Biochemist: The target is Replication factor A protein 3 from Pezizomycotina: MSEATPRILASHLEQFSHRSVRIVGRVRQLRGETGTIDAGGQITCHLTRDTHWQLNHAFEIIGKVQQDLSVKVLASTDMGPEGNIDFSAVEAVVEATHRHHEIFYEKEQ

The starting binder is a nanobody: QVQLQESGGGLVQPGSSLRLSCAASGFTFEKALMHWVRQAPGKGPEWVSIISWDGDFKNYATSVKGRFSISRDNPSKTLYLQMNSLRPEDSAVYYCARLTDDKEFLAFVLRSYDYRGQGTQVTVSS

This is the structural model for those sequences.
Amino acid sequence: MSEATPRILASHLEQFSHRSVRIVGRVRQLRGETGTIDAGGQITCHLTRDTHWQLNHAFEIIGKVQQDLSVKVLASTDMGPEGNIDFSAVEAVVEATHRHHEIFYEKEQ
Amino acid sequence: QVQLQESGGGLVQPGSSLRLSCAASGFTFEKALMHWVRQAPGKGPEWVSIISWDGDFKNYATSVKGRFSISRDNPSKTLYLQMNSLRPEDSAVYYCARLTDDKEFLAFVLRSYDYRGQGTQVTVSS
Repeated sequence: MSEATPRILASHLEQFSHRSVRIVGRVRQLRGETGTIDAGGQITCHLTRDTHWQLNHAFEIIGKVQQDLSVKVLASTDMGPEGNIDFSAVEAVVEATHRHHEIFYEKEQ
Repeated sequence: QVQLQESGGGLVQPGSSLRLSCAASGFTFEKALMHWVRQAPGKGPEWVSIISWDGDFKNYATSVKGRFSISRDNPSKTLYLQMNSLRPEDSAVYYCARLTDDKEFLAFVLRSYDYRGQGTQVTVSS
């Protein structure tokens, strides 16, 4: 996919600690400047005042994985109500890209 | 120019099998994730299955898991879908599609697939 920012699921957080990532997921919880996005598991996210999440919408976020495996959100794009997205399909594609990391993530070279 | 040609559909009875083929040209087939999508009249596109470029990772929509099998032959640049135990709800036009970059990923996520072939009609009726 993108050479600069890999797409991940919740299961990949540990191996991408301290890195910037992309996540496509469903917003499940919002409280203050903290929210939860579901992308093959729940991910705690730290938002900014400019972050305009909506419960039960799909979002693509760009964020930095923290040491505690939360994600600091740097940018987000609303993809509409979660019913617009087949998340099992998205999760299958993201997992497939990690099975072929030499091809998709060759930019570490 | 990317070209995908689907074939192997037909009119069959419930419980039958069909094998779909997708002939690919115009891109490096063996470096592409490939997937099947189907579209029934009056419905939005529905993802069916995905396969990694070397075939070692495969996944399926829950509605077809256990009945459908995806495969590929990289030397002949051909993608396959073996469909067993067909049901009336499997009736649709079936399309193959590739996924190589962010544009194609976003099209996949938003279900705004850019079909490159005519698709192949599968009709399952009693």

Where do they meet?

Structural biologist: All structures and binding effects here are predictions, not measurements. Numbering runs sequentially along each chain, with no antibody scheme. The binder covers a helical target face that includes A89, V90, A92, V93 and A96. Its CDR2 loop reaches target R99 and H100, while D102 in CDR3 forms salt bridges with target R7 and R22. Each mutant is compared with the template, the best design so far.

Biochemist: Assess whether F to Y at position 108 damages binding.

Structural biologist: It does; predicted binding suffers. In CDR3, F108 rests against target A89, V90 and V93. Tyrosine loses V90, and binder F105 and V109 also lose contacts. This nonpolar patch probably accommodates a hydroxyl poorly.

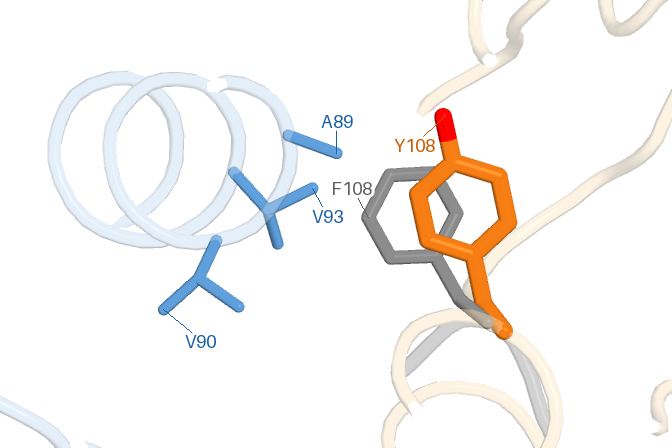
F to Y at position 108, old side chain gray and new orange, with target A89, V90 and V93 in blue. Each close-up shows one of several predicted models, with close polar atoms joined by dashes; the description keeps to bonds found in a majority of the models.

Biochemist: Tell me whether F to Y at position 57 affects binding.

Structural biologist: It seems to: predicted binding improves, and this becomes the template. Either ring in CDR2 lies against target E95, A96 and R99, so the contacts don't explain the gain. The hydroxyl may suit those charged neighbours.

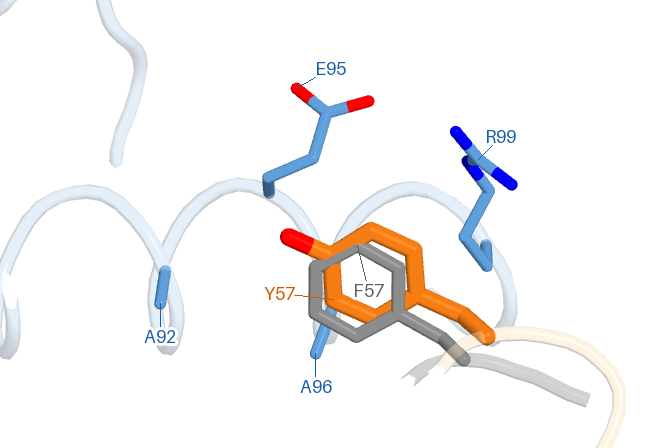
F to Y at position 57, with target A92, E95, A96 and R99.

Biochemist: Relative to the template, does F to L at position 108 bind tighter or looser?

Structural biologist: Neither; predicted affinity is similar, so F108 stays. Leucine keeps target A89 but gives up V90 and V93. Nearby contacts rearrange, and a new backbone hydrogen bond between binder V109 and target D86 may compensate.

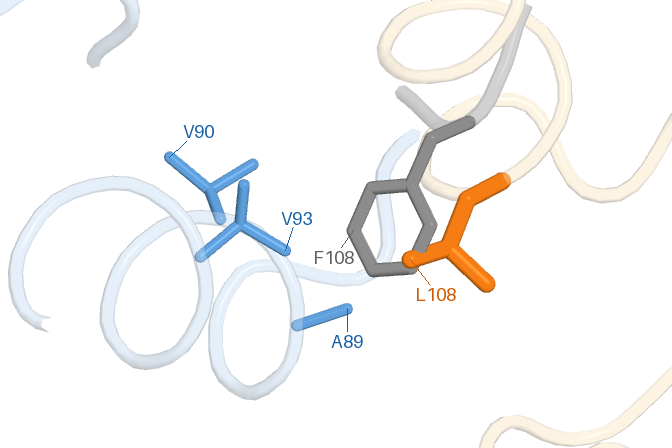
F to L at position 108, with target A89, V90 and V93.

Biochemist: If we make S to Y at position 52 and L to F at position 106, do we lose affinity?

Structural biologist: Yes, predicted affinity falls sharply. S52 in CDR2 has no stable target contact, and L106 in CDR3 only grazes target R7, E60 and M79. The mutant cannot be placed reliably. Larger rings may crowd the interface, but neither substitution can be singled out.

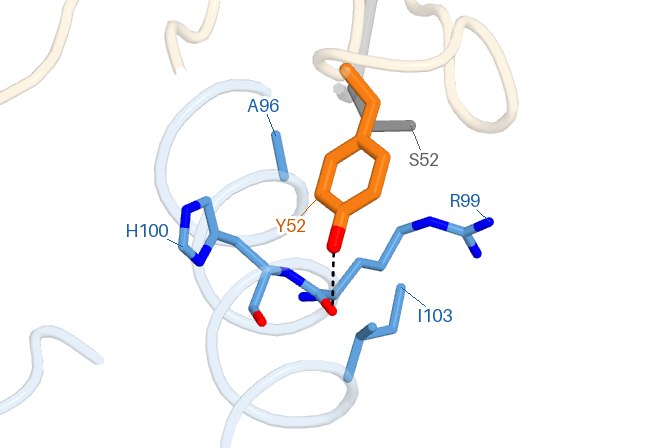
S to Y at position 52, with target A96, R99, H100 and I103.

Biochemist: Assess whether D to T at position 54 with L to V at position 99 damages binding.

Structural biologist: It doesn't; modelled binding is stable, and neither is kept. D54 in CDR2 hydrogen-bonds to target H100 in the starting design, but not steadily in this template. Threonine makes such a bond, while the shorter valine in CDR3 loses target V93. The effects may cancel.

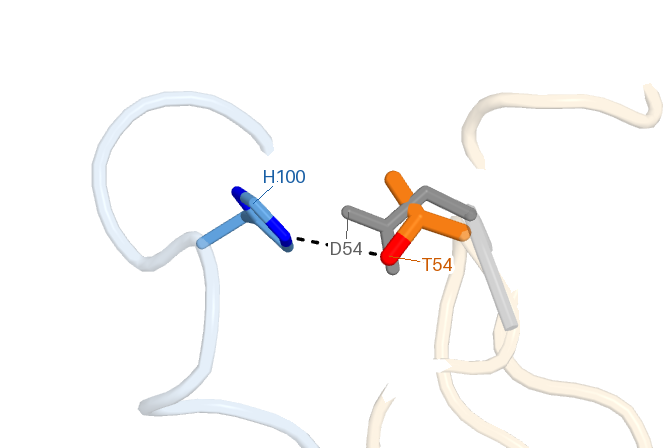
D to T at position 54, with target H100.

Biochemist: Tell me whether R to A at position 111 affects binding.

Structural biologist: It doesn't appear to in the predictions, so R111 stays. This CDR3 arginine only brushes target G83 through D86, and alanine makes no lasting contact, suggesting there is little to lose in this template.

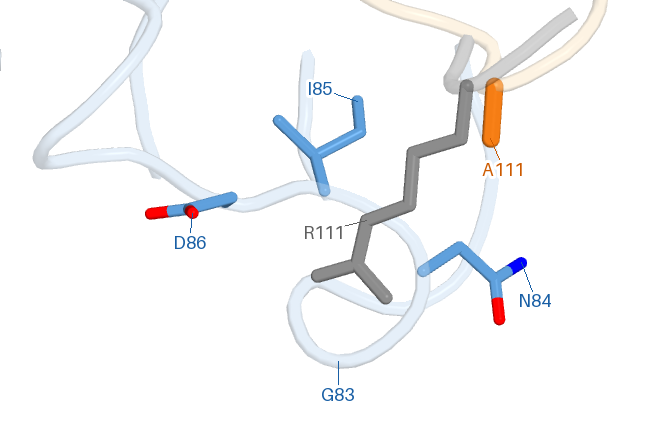
R to A at position 111, with target G83, N84, I85 and D86.

Biochemist: Is the mutant with I to Y at position 50 and F to Y at position 105 tighter or looser?

Structural biologist: Far looser, by prediction. I50 in CDR2 touches target V93, and F105 in CDR3 sits against target R7, V24, V93 and V94. No reliable bound arrangement emerges for the mutant. Extra bulk and hydroxyls may disrupt this largely nonpolar packing, though each substitution's share is unknown.

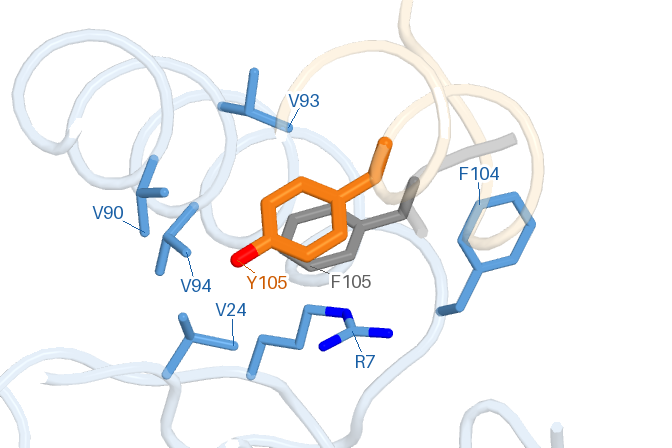
F to Y at position 105, with target R7, V24, V93 and V94.

Biochemist: If we make D to E at position 54, do we lose affinity?

Structural biologist: No, predicted affinity is kept, and so is the template. Glutamate extends the same charge farther, but neither acid holds a steady target contact.

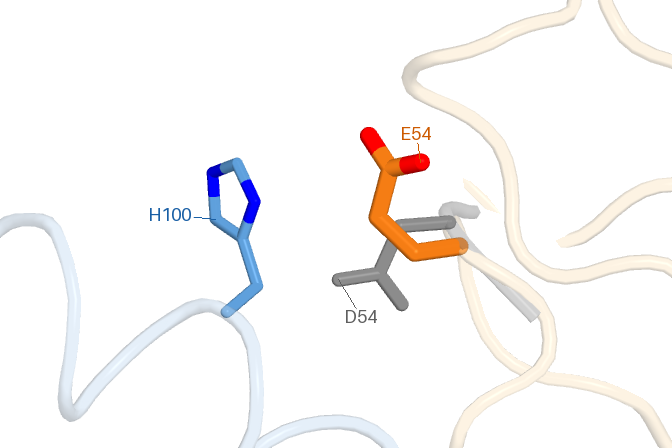
D to E at position 54, with target H100.

Biochemist: Assess whether D to M at position 101 damages binding.

Structural biologist: It does; computed binding suffers. Neither residue at this CDR3 position consistently touches the target, but neighbouring binder D102 loses its salt bridge to target R22. Methionine may disturb how the loop presents that charge.

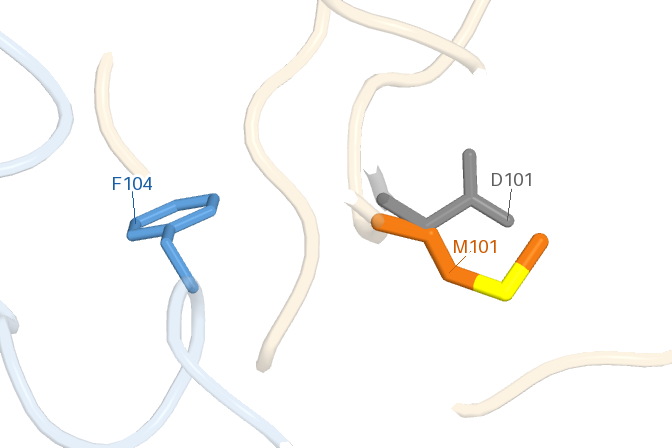
D to M at position 101, with target F104.

Biochemist: Tell me whether W to H at position 53 affects binding.

Structural biologist: Predicted binding hardly changes, so W53 stays. This CDR2 tryptophan leans on target H100 and hydrogen-bonds to it. Histidine touches target R99 and H100 and bonds to the R99 backbone instead, apparently an even trade.

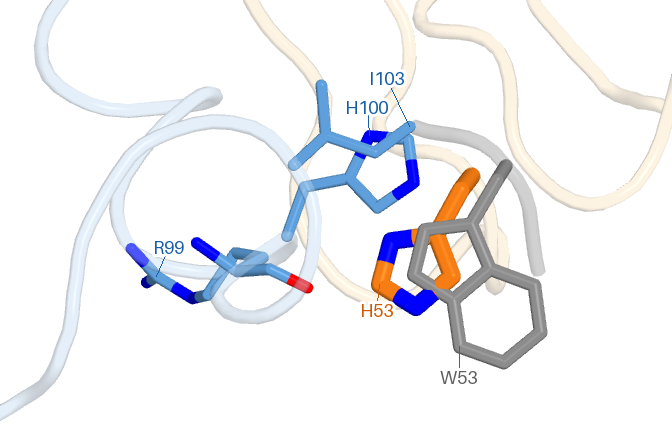
W to H at position 53, with target R99, H100 and I103.

Biochemist: Against the template, is D to L at position 54 tighter or looser?

Structural biologist: Neither; expected affinity is about equal, and the template stands. Leucine settles against target H100 where aspartate has no firm contact, but that packing seems to add little.

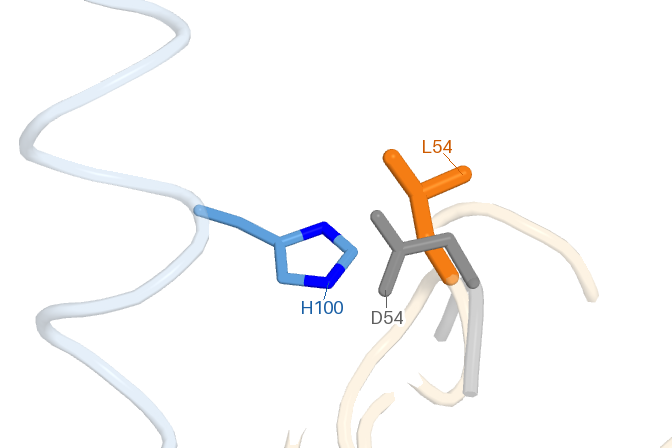
D to L at position 54, with target H100.

Biochemist: If we make D to S at position 101, do we lose affinity?

Structural biologist: No, modelled affinity holds, and D101 stays. Serine adds only a glancing contact with target M1. This suggests that methionine's problem is its size or greasiness rather than the missing charge.

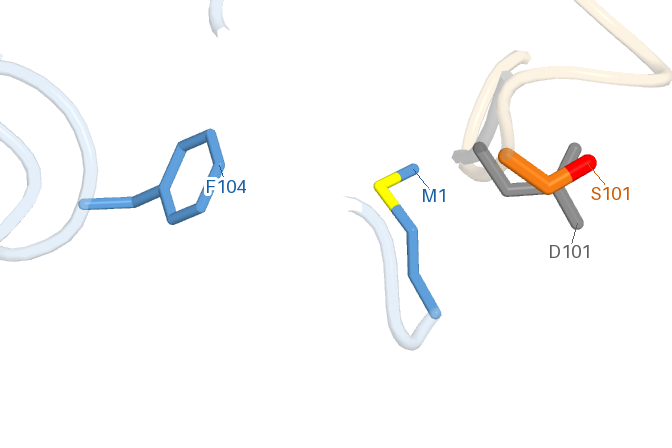
D to S at position 101, with target M1 and F104.

Biochemist: Assess whether L to F at position 33 damages binding.

Structural biologist: It does; predicted binding weakens. L33 in CDR1 meets target A96 and T97. Phenylalanine keeps both and adds H100 and F104, so the contacts alone don't explain the loss. The ring may be an awkward fit.

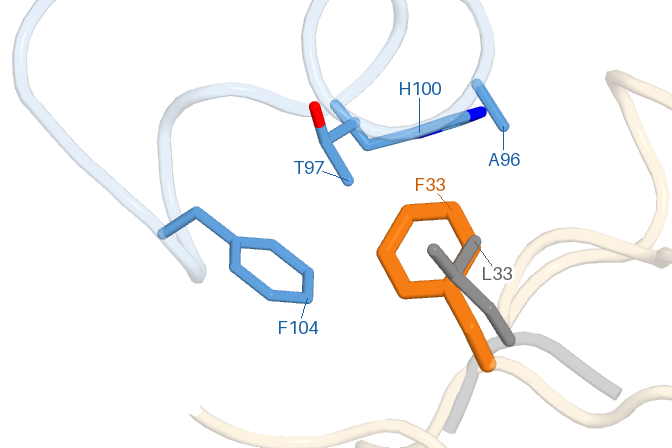
L to F at position 33, with target A96, T97, H100 and F104.

Biochemist: Tell me whether D to W at position 102 with F to W at position 108 affects binding.

Structural biologist: It seems to: predicted binding weakens greatly. W102 trades the salt bridges to target R7 and R22 for packing against R7, V93 and V94, while W108 loses target A89, V90 and V93. The binder shifts, and its F105 leaves its usual partners. Lost charge pairing and added bulk could both contribute.

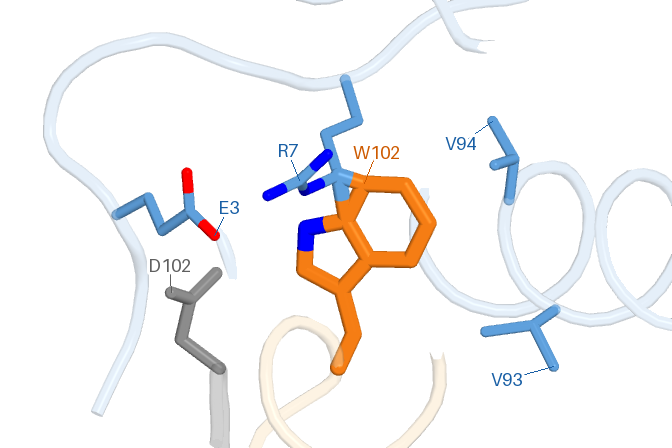
D to W at position 102, the old binder overlaid on the new pose, with target E3, R7, V93 and V94.

Biochemist: With L to I at position 99 and L to R at position 110, is the binder tighter or looser?

Structural biologist: Tighter, by prediction, and both CDR3 substitutions enter the template. Isoleucine preserves leucine's contact with target V93. L110 only skims target M79 and I85, whereas arginine lies against M79, perhaps using its long hydrocarbon stem. Neither can be credited alone.

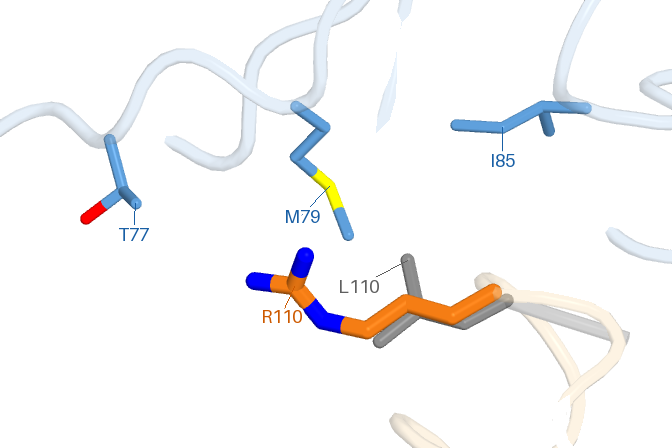
L to R at position 110, with target T77, M79 and I85.

Biochemist: If we make D to S at position 54, do we lose affinity?

Structural biologist: No, predicted affinity rises greatly, and serine is kept. Aspartate here just grazes target H100; serine nestles against target I103. Binder W47 gains packing and a hydrogen bond with target S88, and binder I50 reaches target A92, although contacts with target V94 and M79 disappear, including that of binder R110. A small polar residue may let the binder seat better. Threonine, glutamate and leucine sit in an earlier template, so that comparison is imperfect.

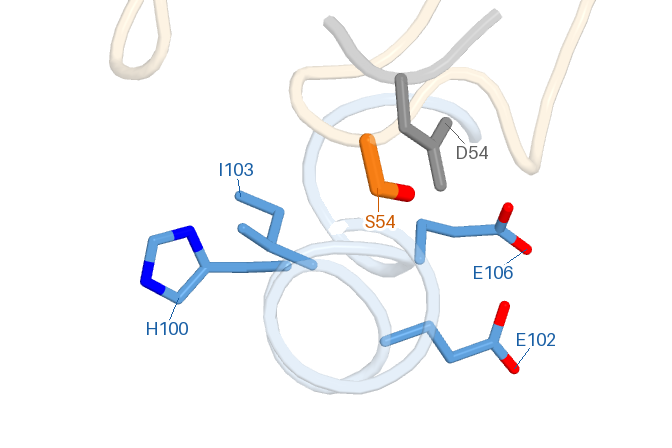
D to S at position 54, with target H100, E102, I103 and E106.

Biochemist: Which design is best overall?

Structural biologist: The one carrying S54, Y57, I99 and R110, with a confidently modelled interface and far better predicted binding than the start: QVQLQESGGGLVQPGSSLRLSCAASGFTFEKALMHWVRQAPGKGPEWVSIISWSGDYKNYATSVKGRFSISRDNPSKTLYLQMNSLRPEDSAVYYCARITDDKEFLAFVRRSYDYRGQGTQVTVSS

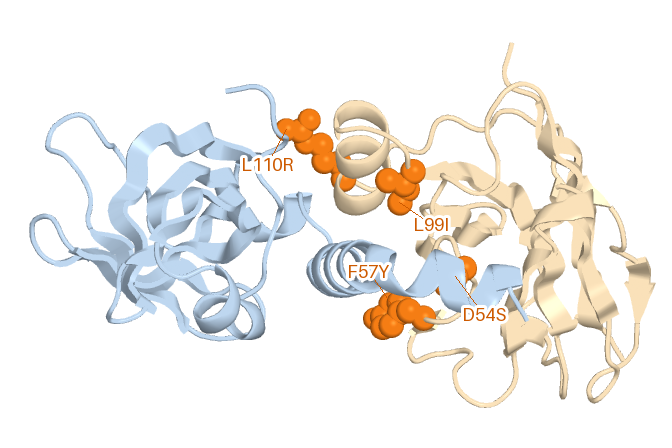
The whole final complex, target pale blue and binder pale orange, with side chains that differ from the start as orange spheres.

Biochemist: What does this target want from a binder?

Structural biologist: The predictions favor a snug nonpolar surface against the target's A89 to A96 stretch, supplied by binder L33, W47, I50, I99, F105, F108 and V109. Around it, they favor an acid at binder position 102 facing target R7 and R22, tyrosine at 57 beside target E95 and R99, tryptophan or histidine at 53 against target H100, and a small serine at 54 by target I103. Binder I99 and R110 are supported only as a pair.

They disfavor tyrosine at binder position 108, phenylalanine at 33 and methionine at 101. The largest predicted losses come with paired substitutions to bulkier aromatics, at 52 and 106, 50 and 105, or 102 and 108. On this surface, fit appears to matter more than added bulk.